The target is a ketosteroid isomerase-like protein from Sphingomonadales.

Target sequence: MSSLHQPHSTDEVLLREFVRCFVEDDPTSLLAMLSPDCEWTVMPTGERFDGLSEIAGLMDKVQQARTHSSEARLEIRDAFVGDGHLCIEFLHRGVIAAGFGGGASDVASGTIFEIDFCATALLRDGKIVRVREYFDHMQLTTPPGQRPRFFS

Starting minibinder: RRRRRVSILALMIPLIAISALIQKGVIVSDEDVDEYVDGFEDDYDEDEIEEIKRLGRLILRYLKRRRRRRRR

Here is the predicted structure of the unmutated complex.
Amino acid sequence: MSSLHQPHSTDEVLLREFVRCFVEDDPTSLLAMLSPDCEWTVMPTGERFDGLSEIAGLMDKVQQARTHSSEARLEIRDAFVGDGHLCIEFLHRGVIAAGFGGGASDVASGTIFEIDFCATALLRDGKIVRVREYFDHMQLTTPPGQRPRFFS
Amino acid sequence: RRRRRVSILALMIPLIAISALIQKGVIVSDEDVDEYVDGFEDDYDEDEIEEIKRLGRLILRYLKRRRRRRRR
């Protein structure tokens, strides 16, 4: 291989699109990557969404929730393929938007949050048949740069 | 008649906000959680609101317990 203009494997092409869909918040393209019977599981709670209709509903709710933060972004820490899987490790970082909570005080406004995620996707025949999202939901109670204490 | 699925992924922001308010002493009771959550009913459906309240009350108990341990 003497060229830096490389051909990517099929799995590597899928990985790049998977990453792009998350970073650019593109649920339409993400759904197009999924098999019709794909299983999407939120691992900390075991919530499972089966098939394109249920997963699209999840994506709609996540996209609506994004309107409650400003400066929100997904910072990719690592992304790789192997043994028919895609894996992305990322940080979901943002700031609670001004005015969130309606008539409540803006006391929560400006709160910085950082949540570490890992999402894995199993590939079959060029489509995603299973997604698992991992994170520690106790990070929702932890200031940026800190981690929940063991048994605290 | 099916219950809508509720995902913690969609609820992260309100839960982070509740946690911040508890740590600031603005939310100190289950009633404070419920009143705060009622302030954004238009942003969430009924099942989501109920889940945010439930989880917010759990966070309150967790953070109160953690605060007592740090004082020791």

Every structure and every effect on binding described here was computed rather than measured.

## Step 1

All told, the R4N/F40G/D43E variant was predicted to bind about as well as the starting design, which remained the running best. Position 4 had no lasting contact either way. Gly40 gave up the binder's ring contact with target Phe100, while Glu43 gained a hydrogen bond to target His68 and binder Tyr44 lost one. These gains and losses may have cancelled.

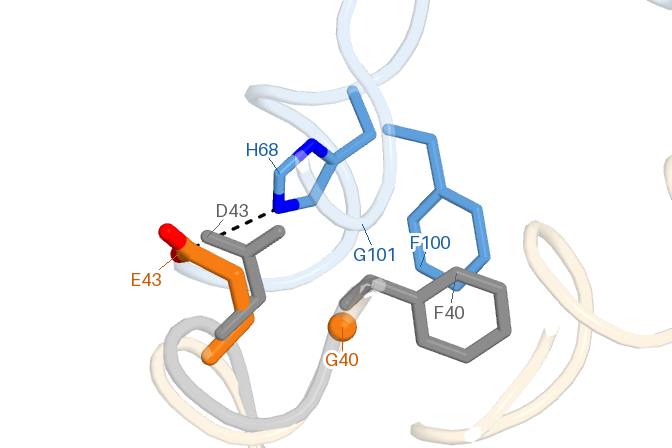
D43E and F40G near target His68, Phe100 and Gly101, with old side chains gray, new ones orange and target residues blue. Each close-up shows one of several predicted models, with close polar atoms joined by dashes; the description keeps to bonds found in a majority of the models.

## Step 2

Relative to the running best, M12I/L15F seemed to disfavor complex formation in the prediction. In the binder's first helix, Met12 had reached both Phe117 and Leu140 of the target, whereas the shorter, branched isoleucine reached only Leu140. Phe15 simply kept leucine's contact with that same residue. Lost reach was a plausible cause, though the two substitutions were not separated.

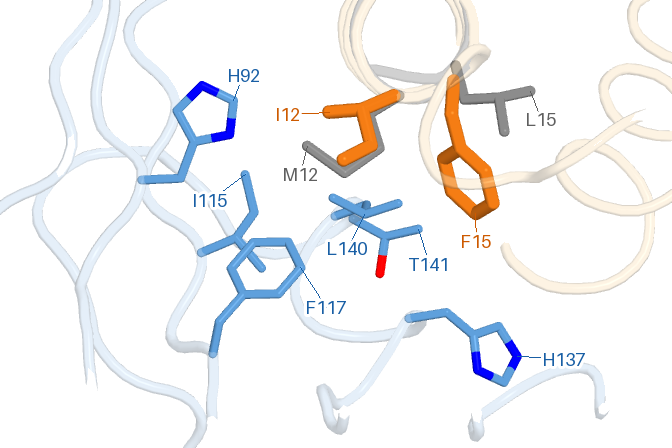
M12I and L15F beside target Phe117 and Leu140.

## Step 3

Predicted binding by the R5Q/S7D/D45S variant trailed far behind that of the running best. All three substitutions sat in binder loops. Gln5 lost arginine's salt bridge to target Glu54 and its hydrogen bond to the target's Arg48 backbone. Asp7 put a negative charge beside target Glu47, where serine had made a hydrogen bond, and Ser45 lost the salt bridge to target Lys61. Together, they probably spoiled the charge complementarity.

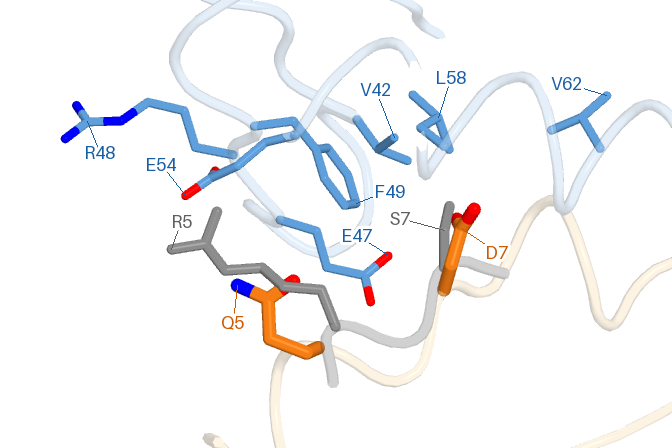
S7D and R5Q near target Glu47, Arg48, Phe49 and Glu54.

## Step 4

All told, the R5K/Y36W variant was expected to bind much like the running best, and was not kept. Lys5 preserved the bonds to target Glu54 and the Arg48 backbone, suggesting that either positive side chain could serve. In the binder's second helix, Trp36 lay against target Phe100 and Gly101, where tyrosine had touched Ala104.

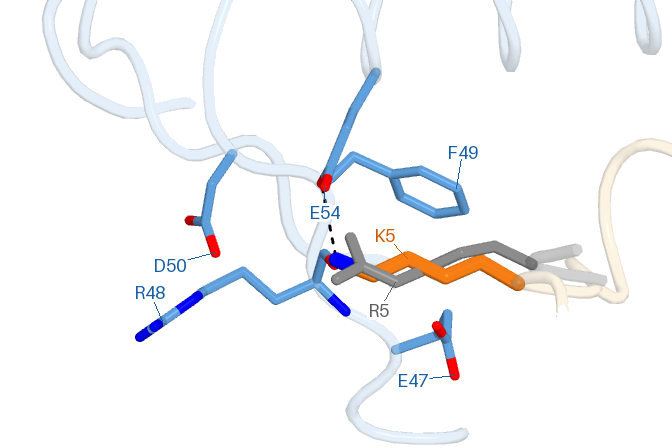
R5K beside target Arg48, Phe49 and Glu54.

## Step 5

Relative to the running best, A10R/L15N/I59L appeared to disfavor the modelled complex. Arg10 added a hydrogen bond to the backbone of target Lys61, but also brought a positive charge toward that lysine. Polar Asn15 only grazed target Leu140, and Leu59 kept the contact with target Thr141. The lost hydrophobic cover or the added charge could have outweighed the new bond.

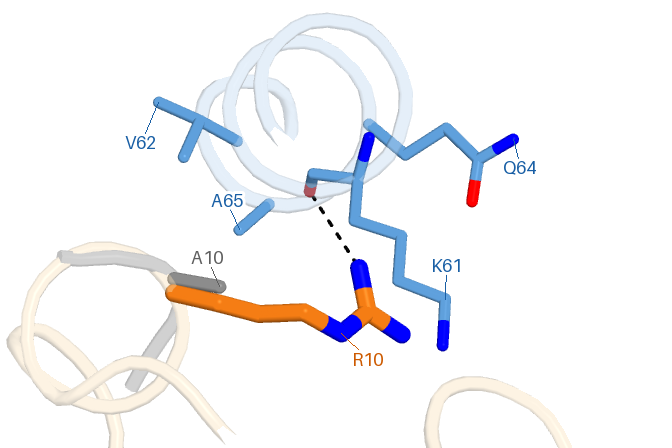
A10R near target Lys61, Val62 and Ala65.

## Step 6

Predicted binding by the L9P/E48I/R69Y variant fell far short of the running best, and the variant could not be placed reliably on the target. Binder Leu9 had nestled against target Val42, Phe117 and Phe135, and binder Glu48 had paired with target Lys61. Binder Arg69 had hardly touched the target. Proline can disrupt a helix and isoleucine cannot form a salt bridge, but without a dependable structure these explanations remained guesses.

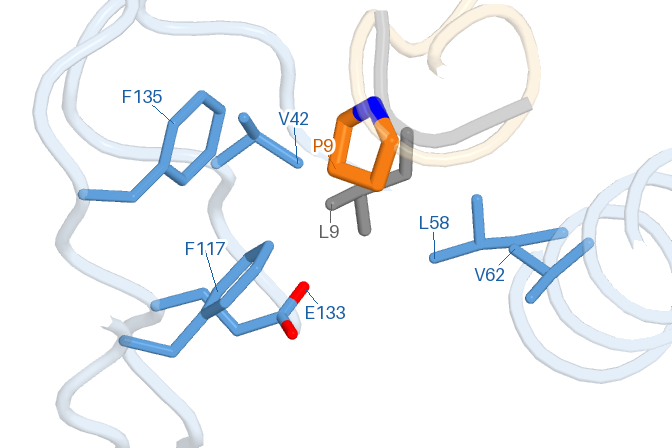
L9P near target Val42, Phe117 and Phe135.

## Step 7

All told, the I16N/Q23R/Y62N variant was predicted to bind much more weakly. Binder Ile16 had sat among target Ile96, Phe113 and Leu140. Asparagine made a hydrogen bond to the Leu140 backbone but lost Ile96, and a polar amide probably suited these oily surroundings poorly. Asn62 lost tyrosine's contact with target Met138. Arg23 kept the hydrogen bond to the target's Thr141 backbone and also reached Pro143, making it the least obvious suspect.

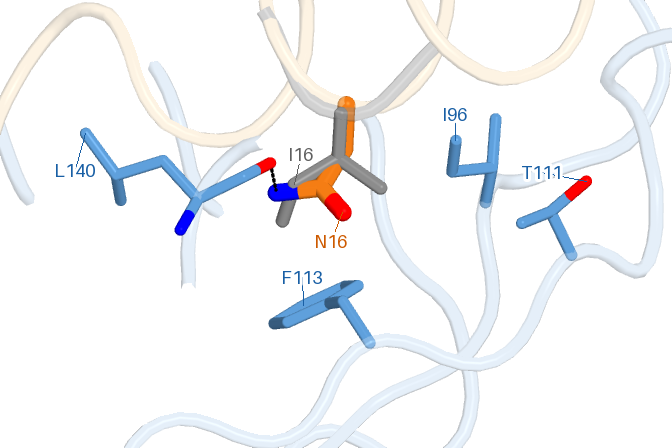
I16N among target Ile96, Phe113 and Leu140.

## Step 8

Relative to the running best, R5K/I59F seemed to favor complex formation in the prediction, and both substitutions were carried forward. Lys5 now formed salt bridges with target Asp50 as well as Glu54. In the binder's third helix, Phe59 spread across target Met138, Leu140 and Thr141, where isoleucine had touched only Thr141. Binder Tyr62 also gained a hydrogen bond to the target's Arg149 backbone. Since R5K had brought no gain alongside Y36W, the broader ring was an appealing explanation, though it was never tested alone.

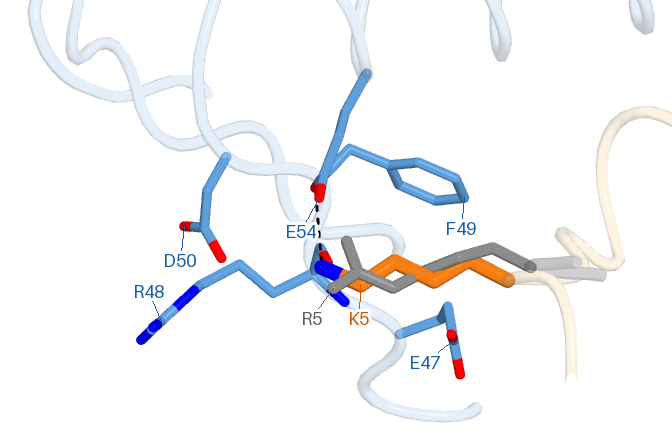
R5K beside target Glu47, Arg48, Phe49, Asp50 and Glu54.

## Step 9

Computed binding by the L21T/L63I variant resembled that of the new running best, which stayed in place. Thr21 still touched target Val107, and Ile63 still touched target Thr141. Binder Arg66 picked up a hydrogen bond to the Thr141 backbone without evident benefit. Both substituted positions seemed to tolerate a modest change of shape.

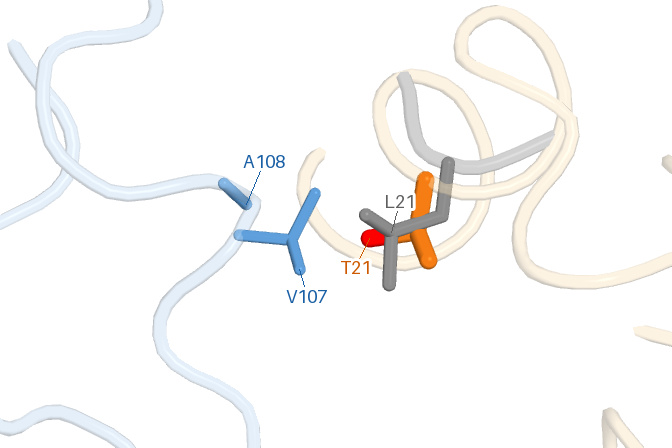
L21T beside target Val107 and Ala108.

## Step 10

All told, the I13Q/K24L variant was predicted to bind about the same as the running best, and was set aside. Gln13 retained target His68, Ile96 and Phe100, trading Ser69 and Phe113 for Ala65. Leu24 lost lysine's hydrogen bond to the backbone of target Val107. Position 13 apparently accepted a polar side chain, perhaps because its neighbors were partly polar too.

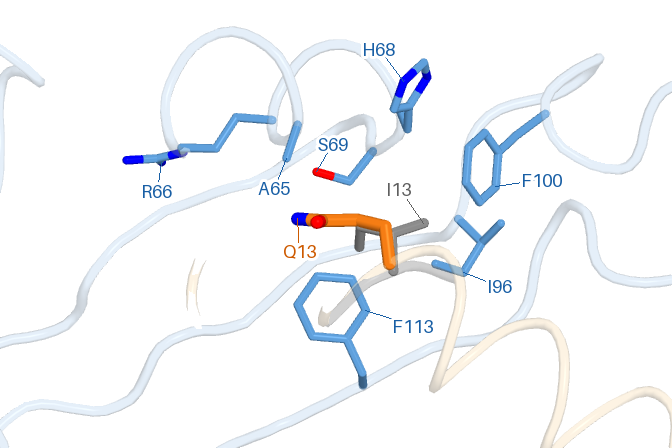
I13Q among target Ala65, His68, Ser69, Ile96, Phe100 and Phe113.

## Step 11

Relative to the running best, M12L/P14Y appeared to strongly disfavor the modelled complex. Leu12 kept target Leu140 and found Ile115, but lost His92 and Phe117. Tyr14 retained proline's contact with target Phe100 and formed a hydrogen bond to target His68, while binder Tyr44 lost its own. Replacing proline may also have reshaped the binder's first helix. Again a substitution at position 12 had let go of Phe117, although the contacts alone did not explain so large a drop.

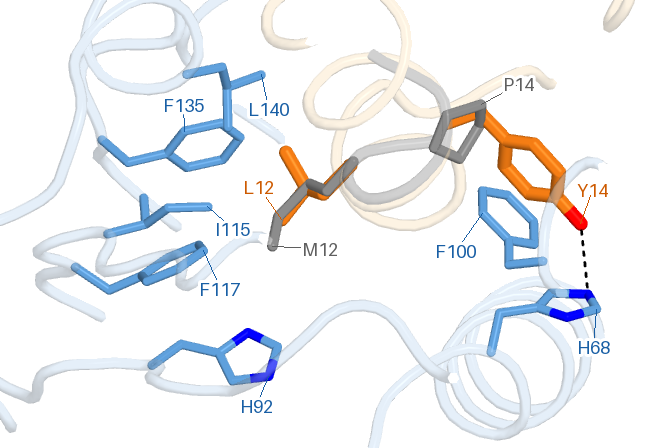
M12L and P14Y near target His68, His92, Phe100, Ile115, Phe117 and Leu140.

## Step 12

Predicted binding by the K5R/A10V variant resembled that of the running best, so neither substitution was adopted here. Arg5 kept the salt bridge to target Glu54 but lost the one to Asp50. Val10 rested against target Lys61, just as alanine had. Once more, lysine and arginine looked roughly interchangeable at position 5.

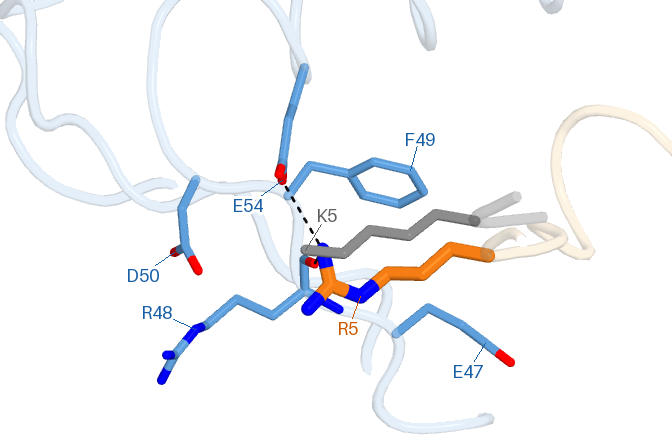
K5R near target Arg48, Phe49, Asp50 and Glu54.

## Step 13

All told, the M12F/K24E/F59E variant was expected to bind more weakly. Phe12 added target Phe113 and Ile115 but, like the earlier replacements, missed Phe117. Glu24 touched target Val107 without lysine's hydrogen bond. Glu59 kept only target Thr141, abandoning Met138 and Leu140. Putting a charge by that hydrophobic patch was probably costly, though the loss of methionine could also have contributed.

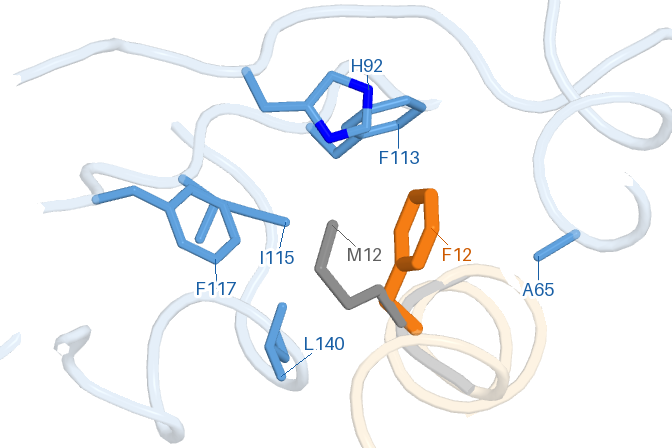
M12F among target His92, Phe113, Ile115, Phe117 and Leu140.

## Step 14

Relative to the running best, I13R/R65K seemed to leave predicted complex formation essentially unaffected, and was not retained. Arg13 lost target Phe113 and made hydrogen bonds to Ser69 and His92, but came close to the target's positively charged Arg66. Attraction and repulsion may have balanced. Lys65 lay against target Phe151, as arginine had.

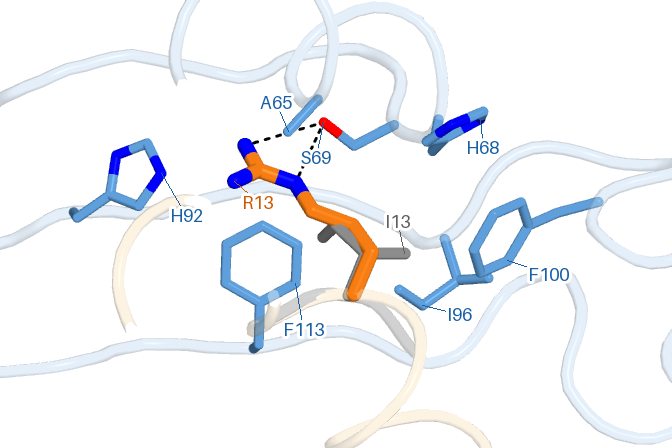
I13R among target His68, Ser69, His92, Ile96 and Phe100.

## Step 15

Computed binding by the Y62N/L63E variant trailed that of the running best. Binder Tyr62 had touched target Met138, Thr141 and Phe151 and bonded to the Arg149 backbone, while binder Leu63 had leaned on Thr141. Neither replacement held any steady contact. This stretch of the third helix seemed to need substantial nonpolar surface to engage the target.

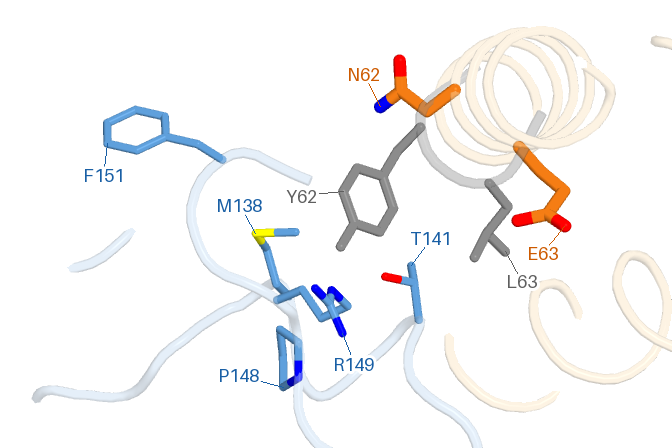
Y62N and L63E near target Met138, Thr141, Arg149 and Phe151.

## Step 16

All told, the V6L/K24L/Y62R variant was predicted to bind more weakly. Binder position 6 only brushed the target with either side chain, and Leu24 again lost the hydrogen bond to target Val107. Arg62 held only Met138 among tyrosine's target partners, and binder Phe59 slipped off that methionine. Because K24L had been tolerated alongside I13Q, losing the tyrosine was the likelier cause.

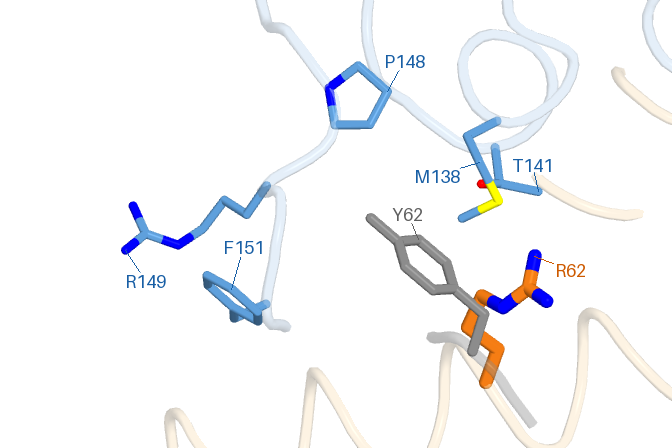
Y62R near target Met138, Thr141, Arg149 and Phe151.

## Step 17

Relative to the running best, A10V/Q23R/F40H appeared to favor the modelled complex, and all three substitutions were carried forward. Val10 touched target Val62 as well as Lys61. Arg23 kept the bond to the target's Thr141 backbone and extended to Pro143. His40 stayed against target Phe100 but left Gly101, while binder Tyr36 gained a hydrogen bond to the Phe100 backbone. Small gains may have added up. A10V and Q23R had each appeared in variants that did not improve, and no single substitution could be credited.

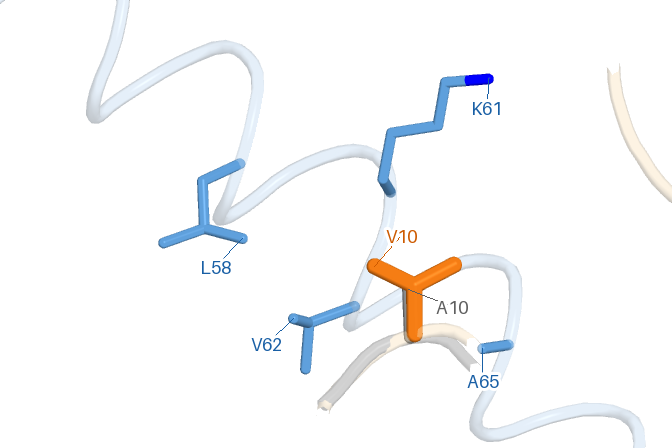
A10V beside target Lys61 and Val62.

## Step 18

Predicted binding by the V6Y/L9E variant trailed that of the running best. Tyr6, like valine, scarcely met the target. Glu9 stayed against target Phe117 and Phe135, but lost Val42 and approached the negatively charged Glu133. An acid between aromatic rings and near another acid was probably a poor replacement for leucine.

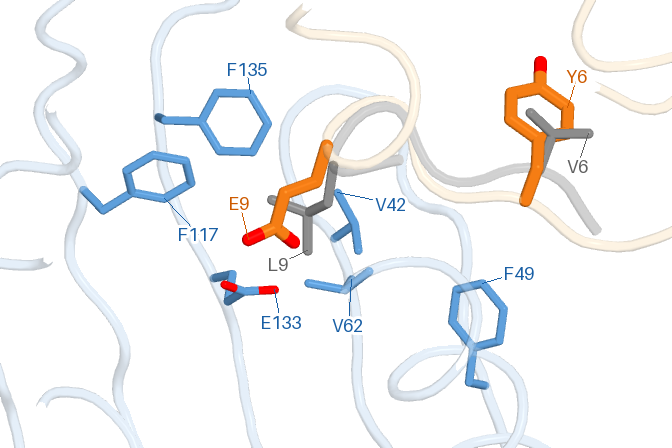
L9E and V6Y near target Val42, Phe49, Phe117, Glu133 and Phe135.

## What the predictions favored

The best design overall came from step 17 and carried R5K/A10V/Q23R/F40H/I59F. It was predicted to bind better than the starting design, with a confidently modelled interface.

Final minibinder: RRRRKVSILVLMIPLIAISALIRKGVIVSDEDVDEYVDGHEDDYDEDEIEEIKRLGRLFLRYLKRRRRRRRR

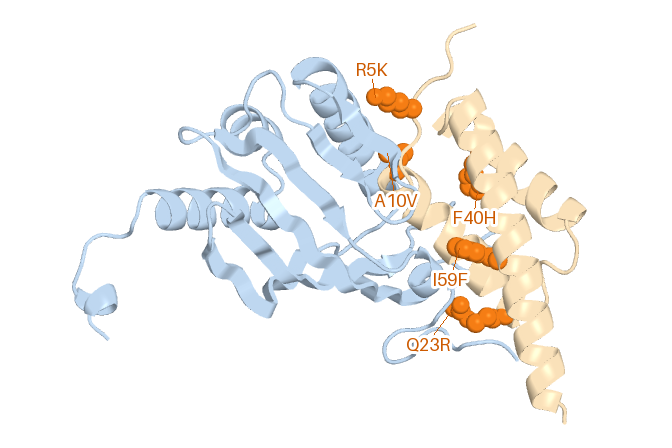
The whole final complex, with the target pale blue, the binder pale orange and side chains that differ from the start as orange spheres.

Substitutions always came in groups, so preferences at single positions remained inferences. The predictions favored a hydrophobic face on the binder's first helix, with Leu9 against target Val42, Phe117 and Phe135, flexible Met12 reaching target Phe117, and Leu15 and Ile16 covering target Leu140. Binder Ile8 also lay on this face but was never varied. On the third helix, they favored aromatic Phe59 and Tyr62 over target Met138 and Thr141.

Around this core, they favored lysine or arginine at binder position 5, facing target Glu54, and keeping binder Asp45 and Glu48 opposite target Lys61. Binder Val10, Arg23 and His40 helped as a set, while positions 13, 21 and 24 looked more forgiving.

The predictions argued against polar or charged side chains at binder positions 9, 15, 16 and 59, against proline at position 9, against replacing binder Met12 or Tyr62, and against acids near target Glu47 or Glu133. An extra hydrogen bond did not seem to repay the loss of a well-fitted hydrophobic contact.